# A minibinder against a Thermaceae NYN domain-containing protein

The starting design was a 63-residue minibinder that rested its first and third helices against a mostly helical face of an NYN domain-containing protein from Thermaceae. All structures and binding effects here were computed, and none was tested by experiment.

Target sequence: MVQRLPFIALGDERVAVFVDGQNLFHALKKRGIFHLDYEKMARALAAPYGRLERRLLVTGVWVEAGGYIRQRRFTDALRYQGWEVVETRVEERPERWVEKESDTALAFHMTEDAIKDRWDILILVSGDGDLAYPVRKLRQMGKRVVVVQFEEFLSHHLKEAADKVVLLDDFLGGRLAEFTYEGAA

Starting design: QDDDDDEERDLKIMFALVLMLFEALDDDEKREEFLDFLRVLAEKTTSPDIRDFAQTIYDFLSQ

In silico complex, binder last:
């Protein structure tokens, strides 16, 4: 059951959107969703709470030809739109190593921003249960955390740690075209 | 190569610092030990990112 009642701040809350790039990409791929406009999604996710002031993407970077070139265009476009893009190294190694580096980078940035008081509300786009502990601690520090992912890819541990959950199943539902760019599925 | 290994090492250290911070929030003895550790770490590390993060945590815990 998606909680739809207001975790809506009525003031000018400062909002950050952090995206776990590989976690989201995997989920989107499994759902046949391509060409998602991350900026449009982030703005719509933040709109109920306040002003979107912080945009972070943590993603793996393939260093081989072809894939790297397309990913570079994607990340450069996001940087141009004001996103900070934190790239973790991707090698021909087990995927579990890649996830660990992404979780570490996310936890670091979540914590650093929180202690520097850079926002009031974090919208965390990830379903990774390893992030549950940092999320719980951020809430103890007085930050509010909204977790966003498809229900199928959302860890129970992360769901329990958050102040609120937004399911992409509902959020994107009949609105998918609103959040895609030319070449949409 | 060596730069990539340093970056991975730094990320692991930063995550450990996150965990130690959260322990320090819940335990006054661990907080004092961690403050001492952070001061030494910030003085001795060759990594600008580790130094900056250690100092930021130190300042936060010292409020």
């Amino acid at each position: 059951m998606v909680q739809r009642l207001p975790f809506i701040a009525l003031g000018d809350e400062r909002v950050a959107v952090f995206v776990d790039g590989q976690n989201l990409f995997h989920a989107l791929k499994k759902r046949g969703i391509f060409h998602l406009d991350y900026e449009k999604m982030a703005r719509a996710l933040a709109a109920p709470y306040g002003r979107l002031e912080r945009r972070l993407l943590v993603t793996g970077v393939w260093v081989e030809a072809g894939g790297y070139i397309r990913q570079r265009r994607f990340t450069d476009a996001l940087r141009y739109q004001g996103w900070e893009v934190v790239e973790t190294r991707v090698e021909e190694r087990p995927e579990r190593w890649v996830e660990k580096e992404s979780d570490t980078a996310l936890a670091f940035h979540m914590t650093e921003d929180a202690i520097k008081d850079r926002w009031d509300i974090l919208i965390l786009v990830s379903g990774d249960g390893d992030l549950a502990y940092p999320v719980r601690k951020l809430r103890q520090m007085g930050k509010r955390v909204v977790v966003v992912q498809f229900e199928e890819f959302l860890s129970h541990h992360l769901k329990e740690a958050a102040d609120k959950v937004v399911l992409l199943d509902d959020f994107l539902g009949g609105r998918l075209a609103e959040f895609t760019y030319e070449g949409a599925a | 190569q060596d730069d990539d290994d340093d970056e991975e090492r730094d990320l692991k250290i930063m995550f450990a610092l996150v965990l130690m911070l959260f322990e320090a929030l819940d335990d006054d003895e661990k907080r004092e030990e961690f403050l001492d550790f952070l001061r030494v770490l910030a003085e001795k590390t060759t990594s600008p990112d580790i130094r900056d993060f250690a100092q930021t945590i130190y300042d936060f815990l010292s409020q």

Binder helix 1 ran from target Arg89 and Glu101, past Phe108, to Tyr133 and Lys137, presenting a hydrophobic stripe with acidic residues at both ends. Helix 3 lay alongside it, covering target Phe108, Glu112, Ile115, Lys116 and Met141. Each design below was made from the baseline, meaning the best design up to that point. Residues belong to the binder unless marked as the target's.

## The face around target Ala105 and Phe108

The first design combined Leu11→Ala and Leu21→Asn, replacing leucines that lay against target Ala105 and Ile115, respectively. The predicted grip on the target loosened, and the starting design remained the baseline. The variant had no reliable placement, perhaps because a shorter side chain and a polar one together weakened the hydrophobic stripe.

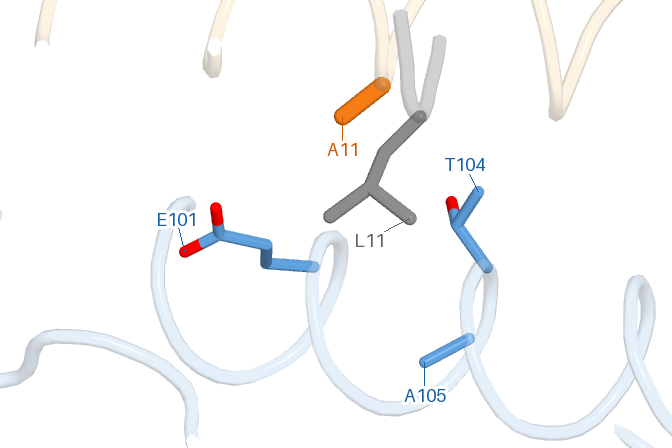
Leu11→Ala beside target Glu101, Thr104 and Ala105, with the old side chain in gray, the new one in orange and target residues in blue. Here and below, any dashes link polar atoms that lie close in one sampled model; the text follows the consensus of the predictions, so the two can differ.

Glu7→Arg and Met14→Phe changed a glutamate that grazed target Glu87 and a methionine resting on target Phe108. All told, the variant was predicted to bind far more strongly, and it became the baseline. Arg7 hydrogen-bonded to the backbone of target Glu87, despite the nearby positive charge of target Arg89, while Phe14 stayed on target Phe108. Val18, Phe22 and Leu25 gained contacts with target Phe108, Pro134 and Gln140, respectively, as Leu19 eased off target Tyr133. The helix may have seated better overall, though neither mutation could be credited alone.

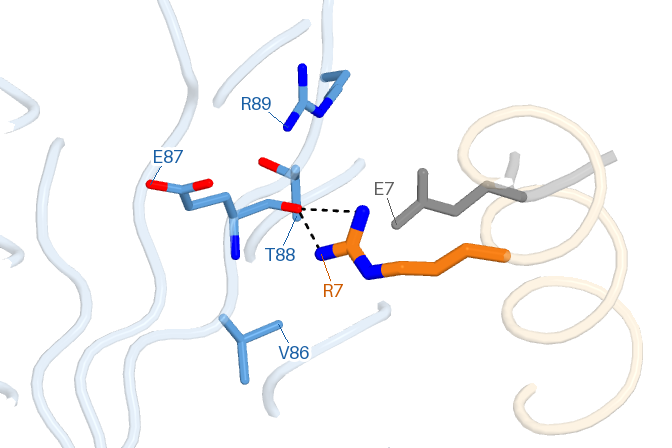
Glu7→Arg beside target Val86, Glu87, Thr88 and Arg89.

Glu8→Arg removed a negative charge close to target Glu101, and Phe53→Met replaced a ring lying on target Phe108 and Glu112. Predicted binding was worse than that of the baseline. Arg8 only brushed target Trp97, and Met53 kept the contact with target Phe108 but lost Glu112. The charge reversal yielded no salt bridge, which probably left nothing to offset the reduced packing.

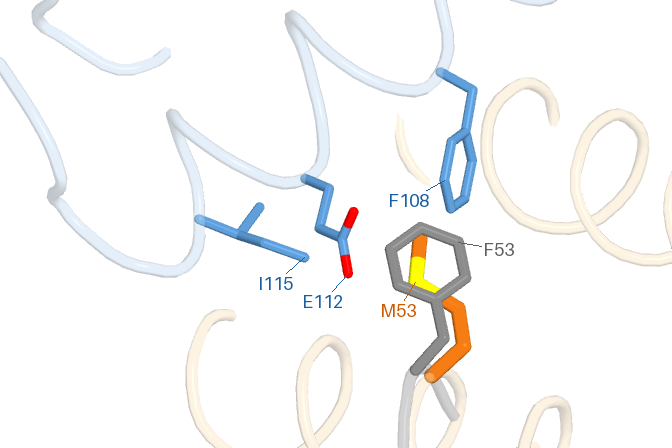
Phe53→Met beside target Phe108, Glu112 and Ile115.

## The patch around target Ile115, Lys137 and Met141

One design carried Phe15→Asn, Leu19→Ile, Leu25→Lys and Phe60→Ser. Phe15 had covered target Thr104 and Ala107, Leu19 had skimmed target Tyr133, and Leu25 and Phe60 had shared target Met141. Together, these mutations strongly disfavored predicted binding. No dependable complex emerged, plausibly because three hydrophobic contact residues had become polar or charged at once.

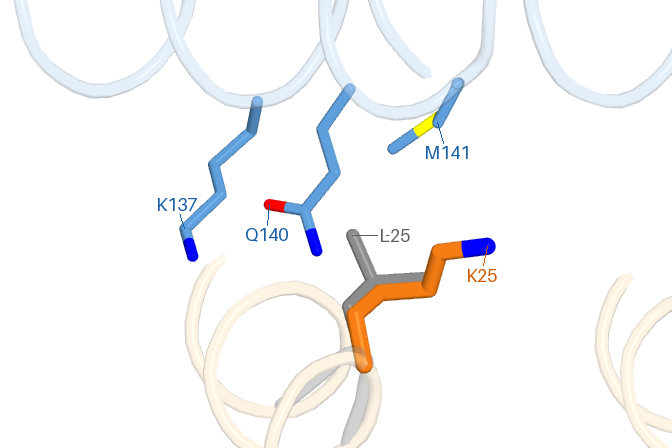
Leu25→Lys near target Lys137, Gln140 and Met141, with the variant laid onto the baseline's pose.

Phe22→Trp enlarged the ring set against target Tyr133, Pro134 and Lys137, while Thr56→Tyr enlarged a residue touching target Ile115 and Lys116. The direction of predicted binding was sharply downward. The binder could not be placed with confidence, and crowding at either site was a possible cause.

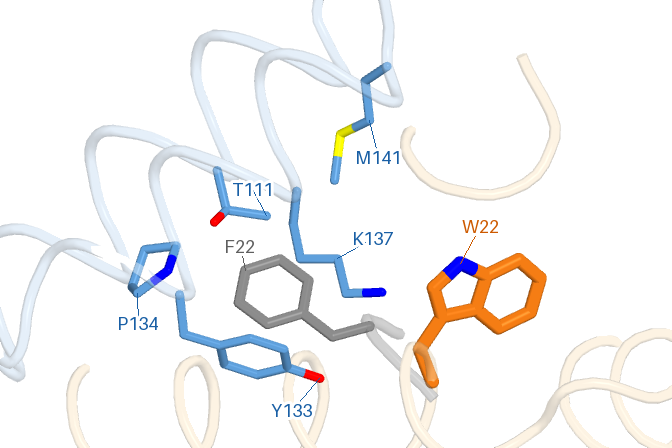
Phe22→Trp superimposed on the baseline's pose, among target Thr111, Tyr133, Pro134, Lys137 and Met141.

Asp26→Asn was paired with Phe60→Asn. Asp26 had formed a salt bridge with target Lys137 and a hydrogen bond to target Gln140, and Phe60 had covered target Ile115 and Met141. The modeled grip loosened greatly, leaving no trustworthy pose. Asparagine offers neither a charge nor a broad nonpolar face, so either loss could have mattered.

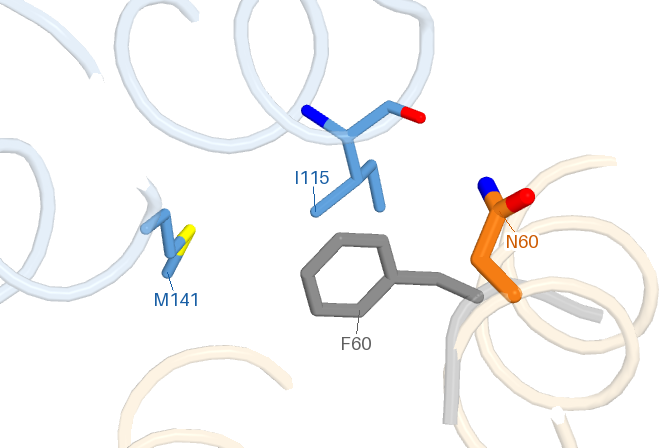
Phe60→Asn near target Ile115 and Met141, overlaid on the baseline's pose.

## The stripe along binder helix 1

Phe14→Lys and Phe15→Met replaced adjacent rings, the first on target Phe108 and the second on target Thr104 and Ala107. Overall, this variant was predicted to bind more strongly, and both mutations were carried forward. The new side chains kept the same partners, and Phe22 added target Thr111. Lysine probably used the hydrocarbon part of its chain against the target's ring. Neither position seemed to need an aromatic residue, although the contacts did little to explain the gain.

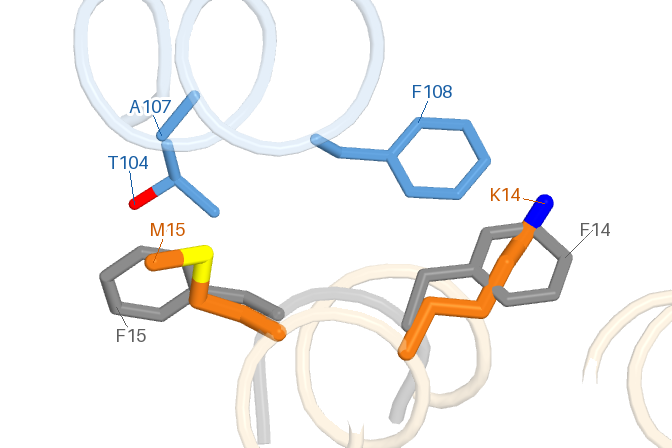
Phe14→Lys and Phe15→Met against target Thr104, Ala107 and Phe108.

Leu11→Asp altered a leucine now lying on target Thr104, Ala105 and Phe108, and Leu25→Ala shortened one on target Gln140 and Met141. Computed binding was far worse than the baseline's, with no well-defined bound arrangement. Burying a carboxylate is costly, and alanine has little reach, so both parts of the stripe may have suffered.

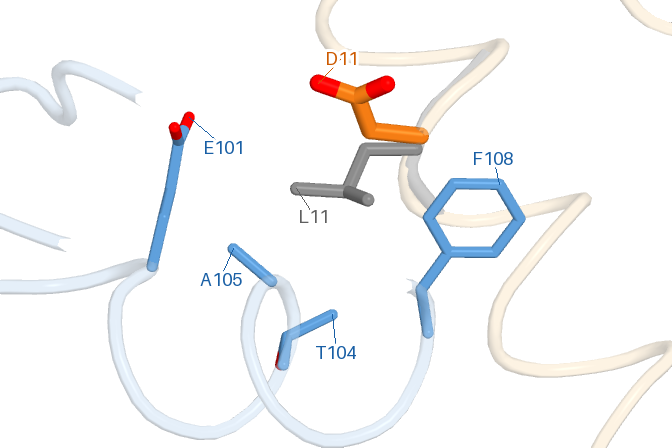
Leu11→Asp laid onto the baseline's pose, near target Glu101, Thr104, Ala105 and Phe108.

Lys14→His, Val18→Ala, Leu19→Met and Leu25→Val came together. Lys14 and Val18 had shared target Phe108, with Val18 also on target Thr111; Leu19 had grazed target Tyr133, and Leu25 had met target Gln140 and Met141. This set weighed heavily against binding in the prediction. The binder's position was uncertain, but the shorter side chains at 18 and 25 could have left gaps.

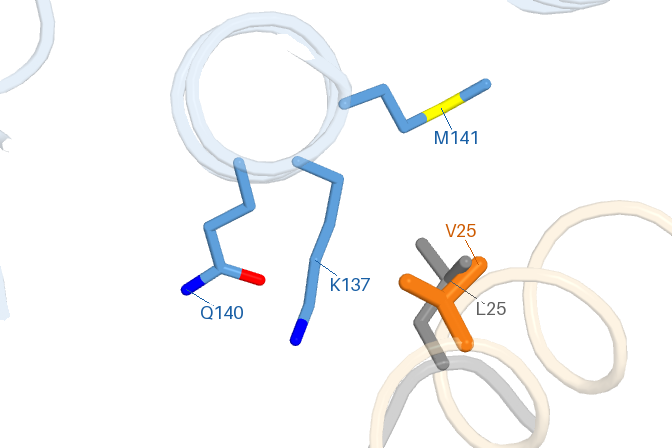
Leu25→Val beside target Lys137, Gln140 and Met141.

Leu21→Val changed a residue in light contact with target Thr111 and Ile115, while Leu25→Arg changed the leucine on target Gln140 and Met141. Predicted binding moved steeply downward, and no convincing pose was found. A charge beside the target's methionine may have been unwelcome, and valine also supports a helix less well than leucine.

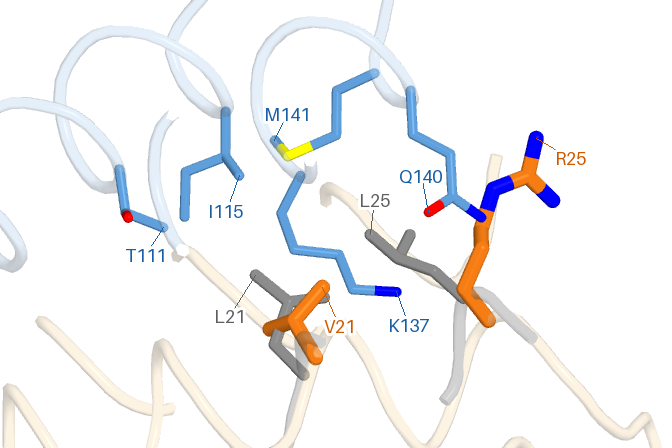
Leu21→Val and Leu25→Arg overlaid on the baseline's pose, near target Thr111, Ile115, Gln140 and Met141.

Another design joined Glu8→Leu, Leu11→Ala, Lys14→Val and Phe53→Met. Glu8 now formed a salt bridge with target Arg89 while remaining near target Glu101, and the other three residues all touched target Phe108. The expected grip became much looser. With no settled pose, the cause was unclear, though thinner packing around target Phe108 was a reasonable guess.

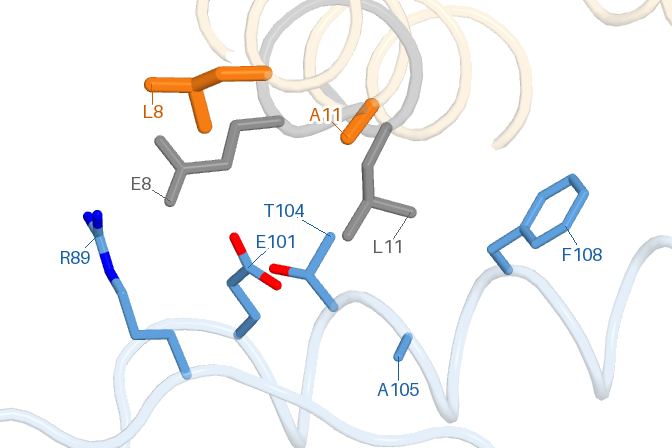
Glu8→Leu and Leu11→Ala placed on the baseline's pose, near target Arg89, Glu101, Ala105 and Phe108.

Leu19→Ile and Phe22→Leu changed a glancing contact with target Tyr133 and the ring spanning target Thr111, Tyr133, Pro134 and Lys137. All told, the variant was predicted to bind far more weakly. Ile19 made no lasting contact, and Leu22 kept only target Tyr133 and Lys137. Leu11, Met15 and Leu25 lost target Thr104, Ala107 and Gln140, respectively, although Met15 picked up target Phe108. The ring may have helped to seat the whole helix.

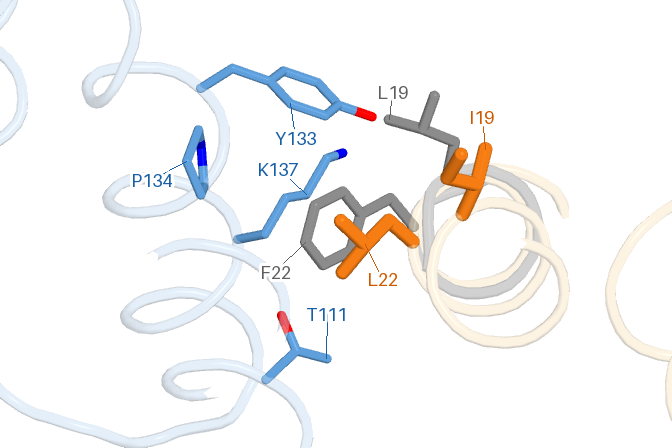
Leu19→Ile and Phe22→Leu beside target Thr111, Tyr133, Pro134 and Lys137.

Leu25→Ile moved the branch point of the side chain on target Gln140 and Met141, and Phe53→Tyr added a hydroxyl to the ring on target Phe108 and Glu112. Modeled binding was far poorer than the baseline's. Both residues kept their partners, and Tyr53 added target Ile115, so local contacts did not explain the drop. Farther away, Leu11 lost target Thr104 and Met15 lost target Ala107, suggesting a shift of helix 1.

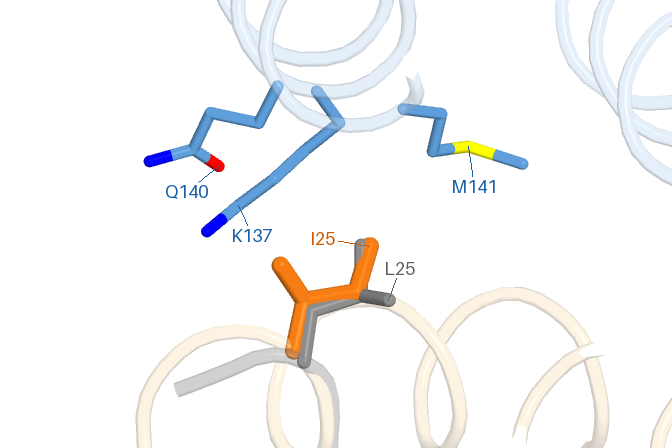
Leu25→Ile against target Lys137, Gln140 and Met141.

## The ends of helix 1 and the target strands

Asp4→Leu, Glu8→Met, Val18→Thr and Glu23→Asp were introduced together. Asp4 and Glu23 had lacked stable contacts, Glu8 had bridged to target Arg89 near Glu101, and Val18 had touched target Phe108 and Thr111. The combination favored predicted binding and became the baseline.

Leu4 lay against target Tyr68 and Arg89, and Met8 against target Thr88, Arg89 and Glu101. Thr18 kept only target Thr111, Asp23 brushed target Tyr133, and Asp52 gained a salt bridge with target Lys116 while nearing the like-charged target Glu112. Added nonpolar packing on the strands and relief of repulsion from target Glu101 plausibly outweighed the loss of Glu8's salt bridge, but no mutation was isolated.

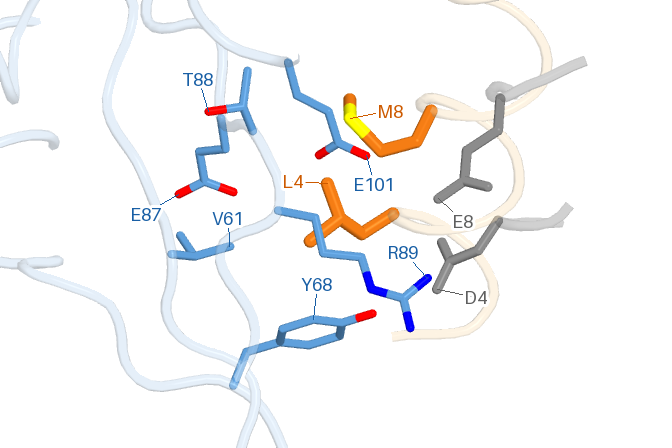
Asp4→Leu and Glu8→Met beside target Tyr68, Thr88, Arg89 and Glu101.

Asp5→Ile, Arg7→His, Met8→Tyr and Phe22→Asp followed. Asp5 had bonded to target Tyr68 and Arg89, Arg7 had formed a salt bridge with target Glu87, Met8 had reached target Thr88, Arg89 and Glu101, and Phe22 had occupied the patch around target Tyr133. The predicted trend in binding was strongly downward, with no credible docked position. Giving up two salt bridges and replacing a well-packed ring with a charge could each have contributed.

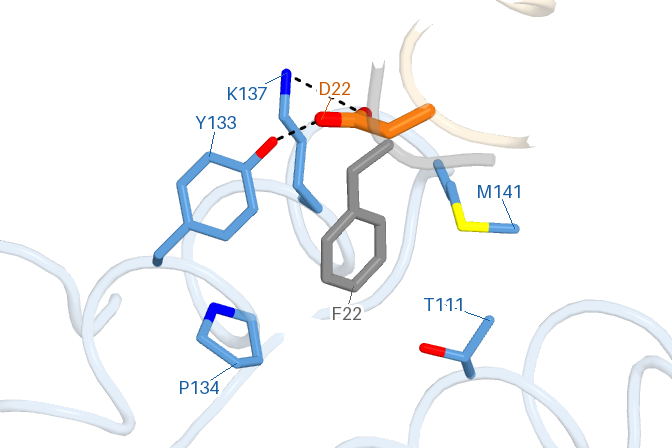
Phe22→Asp among target Thr111, Tyr133, Pro134, Lys137 and Met141.

Gln1→Tyr, Asp5→Met, Met8→Gln and Asp26→Ala spanned both ends of the interface. Gln1 had rested on target Tyr68 with a backbone hydrogen bond, Asp5 and Met8 had engaged the strands, and Asp26 had held target Lys137 and Gln140. The computed grip slackened considerably. Tyr1 and Met5 found no steady partners, Gln8 hydrogen-bonded to target Glu101, and Ala26 scarcely reached target Gln140. The new bond probably could not replace the lost packing and salt bridges.

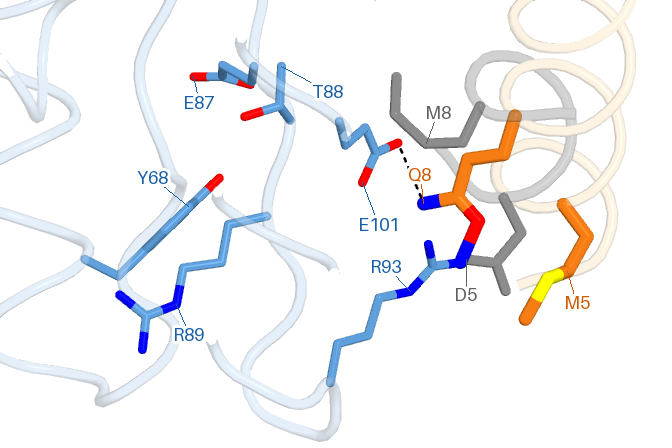
Asp5→Met and Met8→Gln near target Tyr68, Thr88, Arg89 and Glu101.

## The interface as a whole

The best design carried Asp4→Leu, Glu7→Arg, Glu8→Met, Met14→Lys, Phe15→Met, Val18→Thr and Glu23→Asp. It was predicted to bind far better than the starting design, and its interface was modeled with confidence.

Final design: QDDLDDRMRDLKIKMALTLMLFDALDDDEKREEFLDFLRVLAEKTTSPDIRDFAQTIYDFLSQ

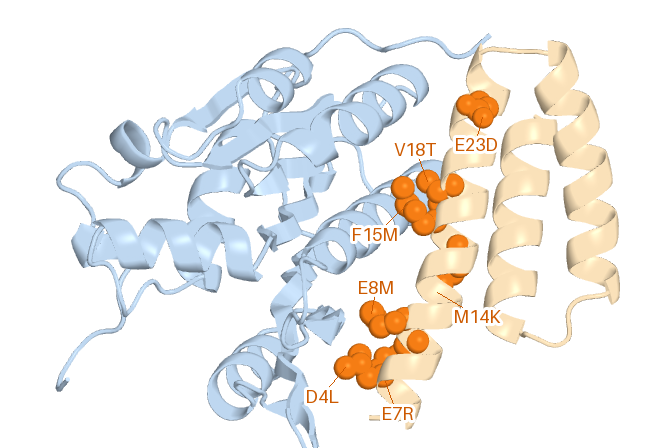
The final complex, with the target in pale blue, the binder in pale orange and side chains that differ from the start as orange spheres.

The predictions favored a hydrophobic core of Leu11, Leu21, Phe22 and Leu25 on helix 1, supported by Phe53 and Phe60 on helix 3. Every design that altered one of these fared worse, although each carried other mutations too. There was more latitude at 14, 15 and 18, where lysine, methionine and threonine maintained packing on the target helix.

At the target strands, the predictions preferred nonpolar Leu4 and Met8 alongside complementary charges, with Asp5 facing target Arg89 and Arg7 facing target Glu87. Asp26 and Asp52 likewise matched target Lys137 and Lys116. The models argued against removing the acidic partners at 5 and 26, putting polar or charged residues into the hydrophobic core, or changing the size and shape of its side chains, even conservatively.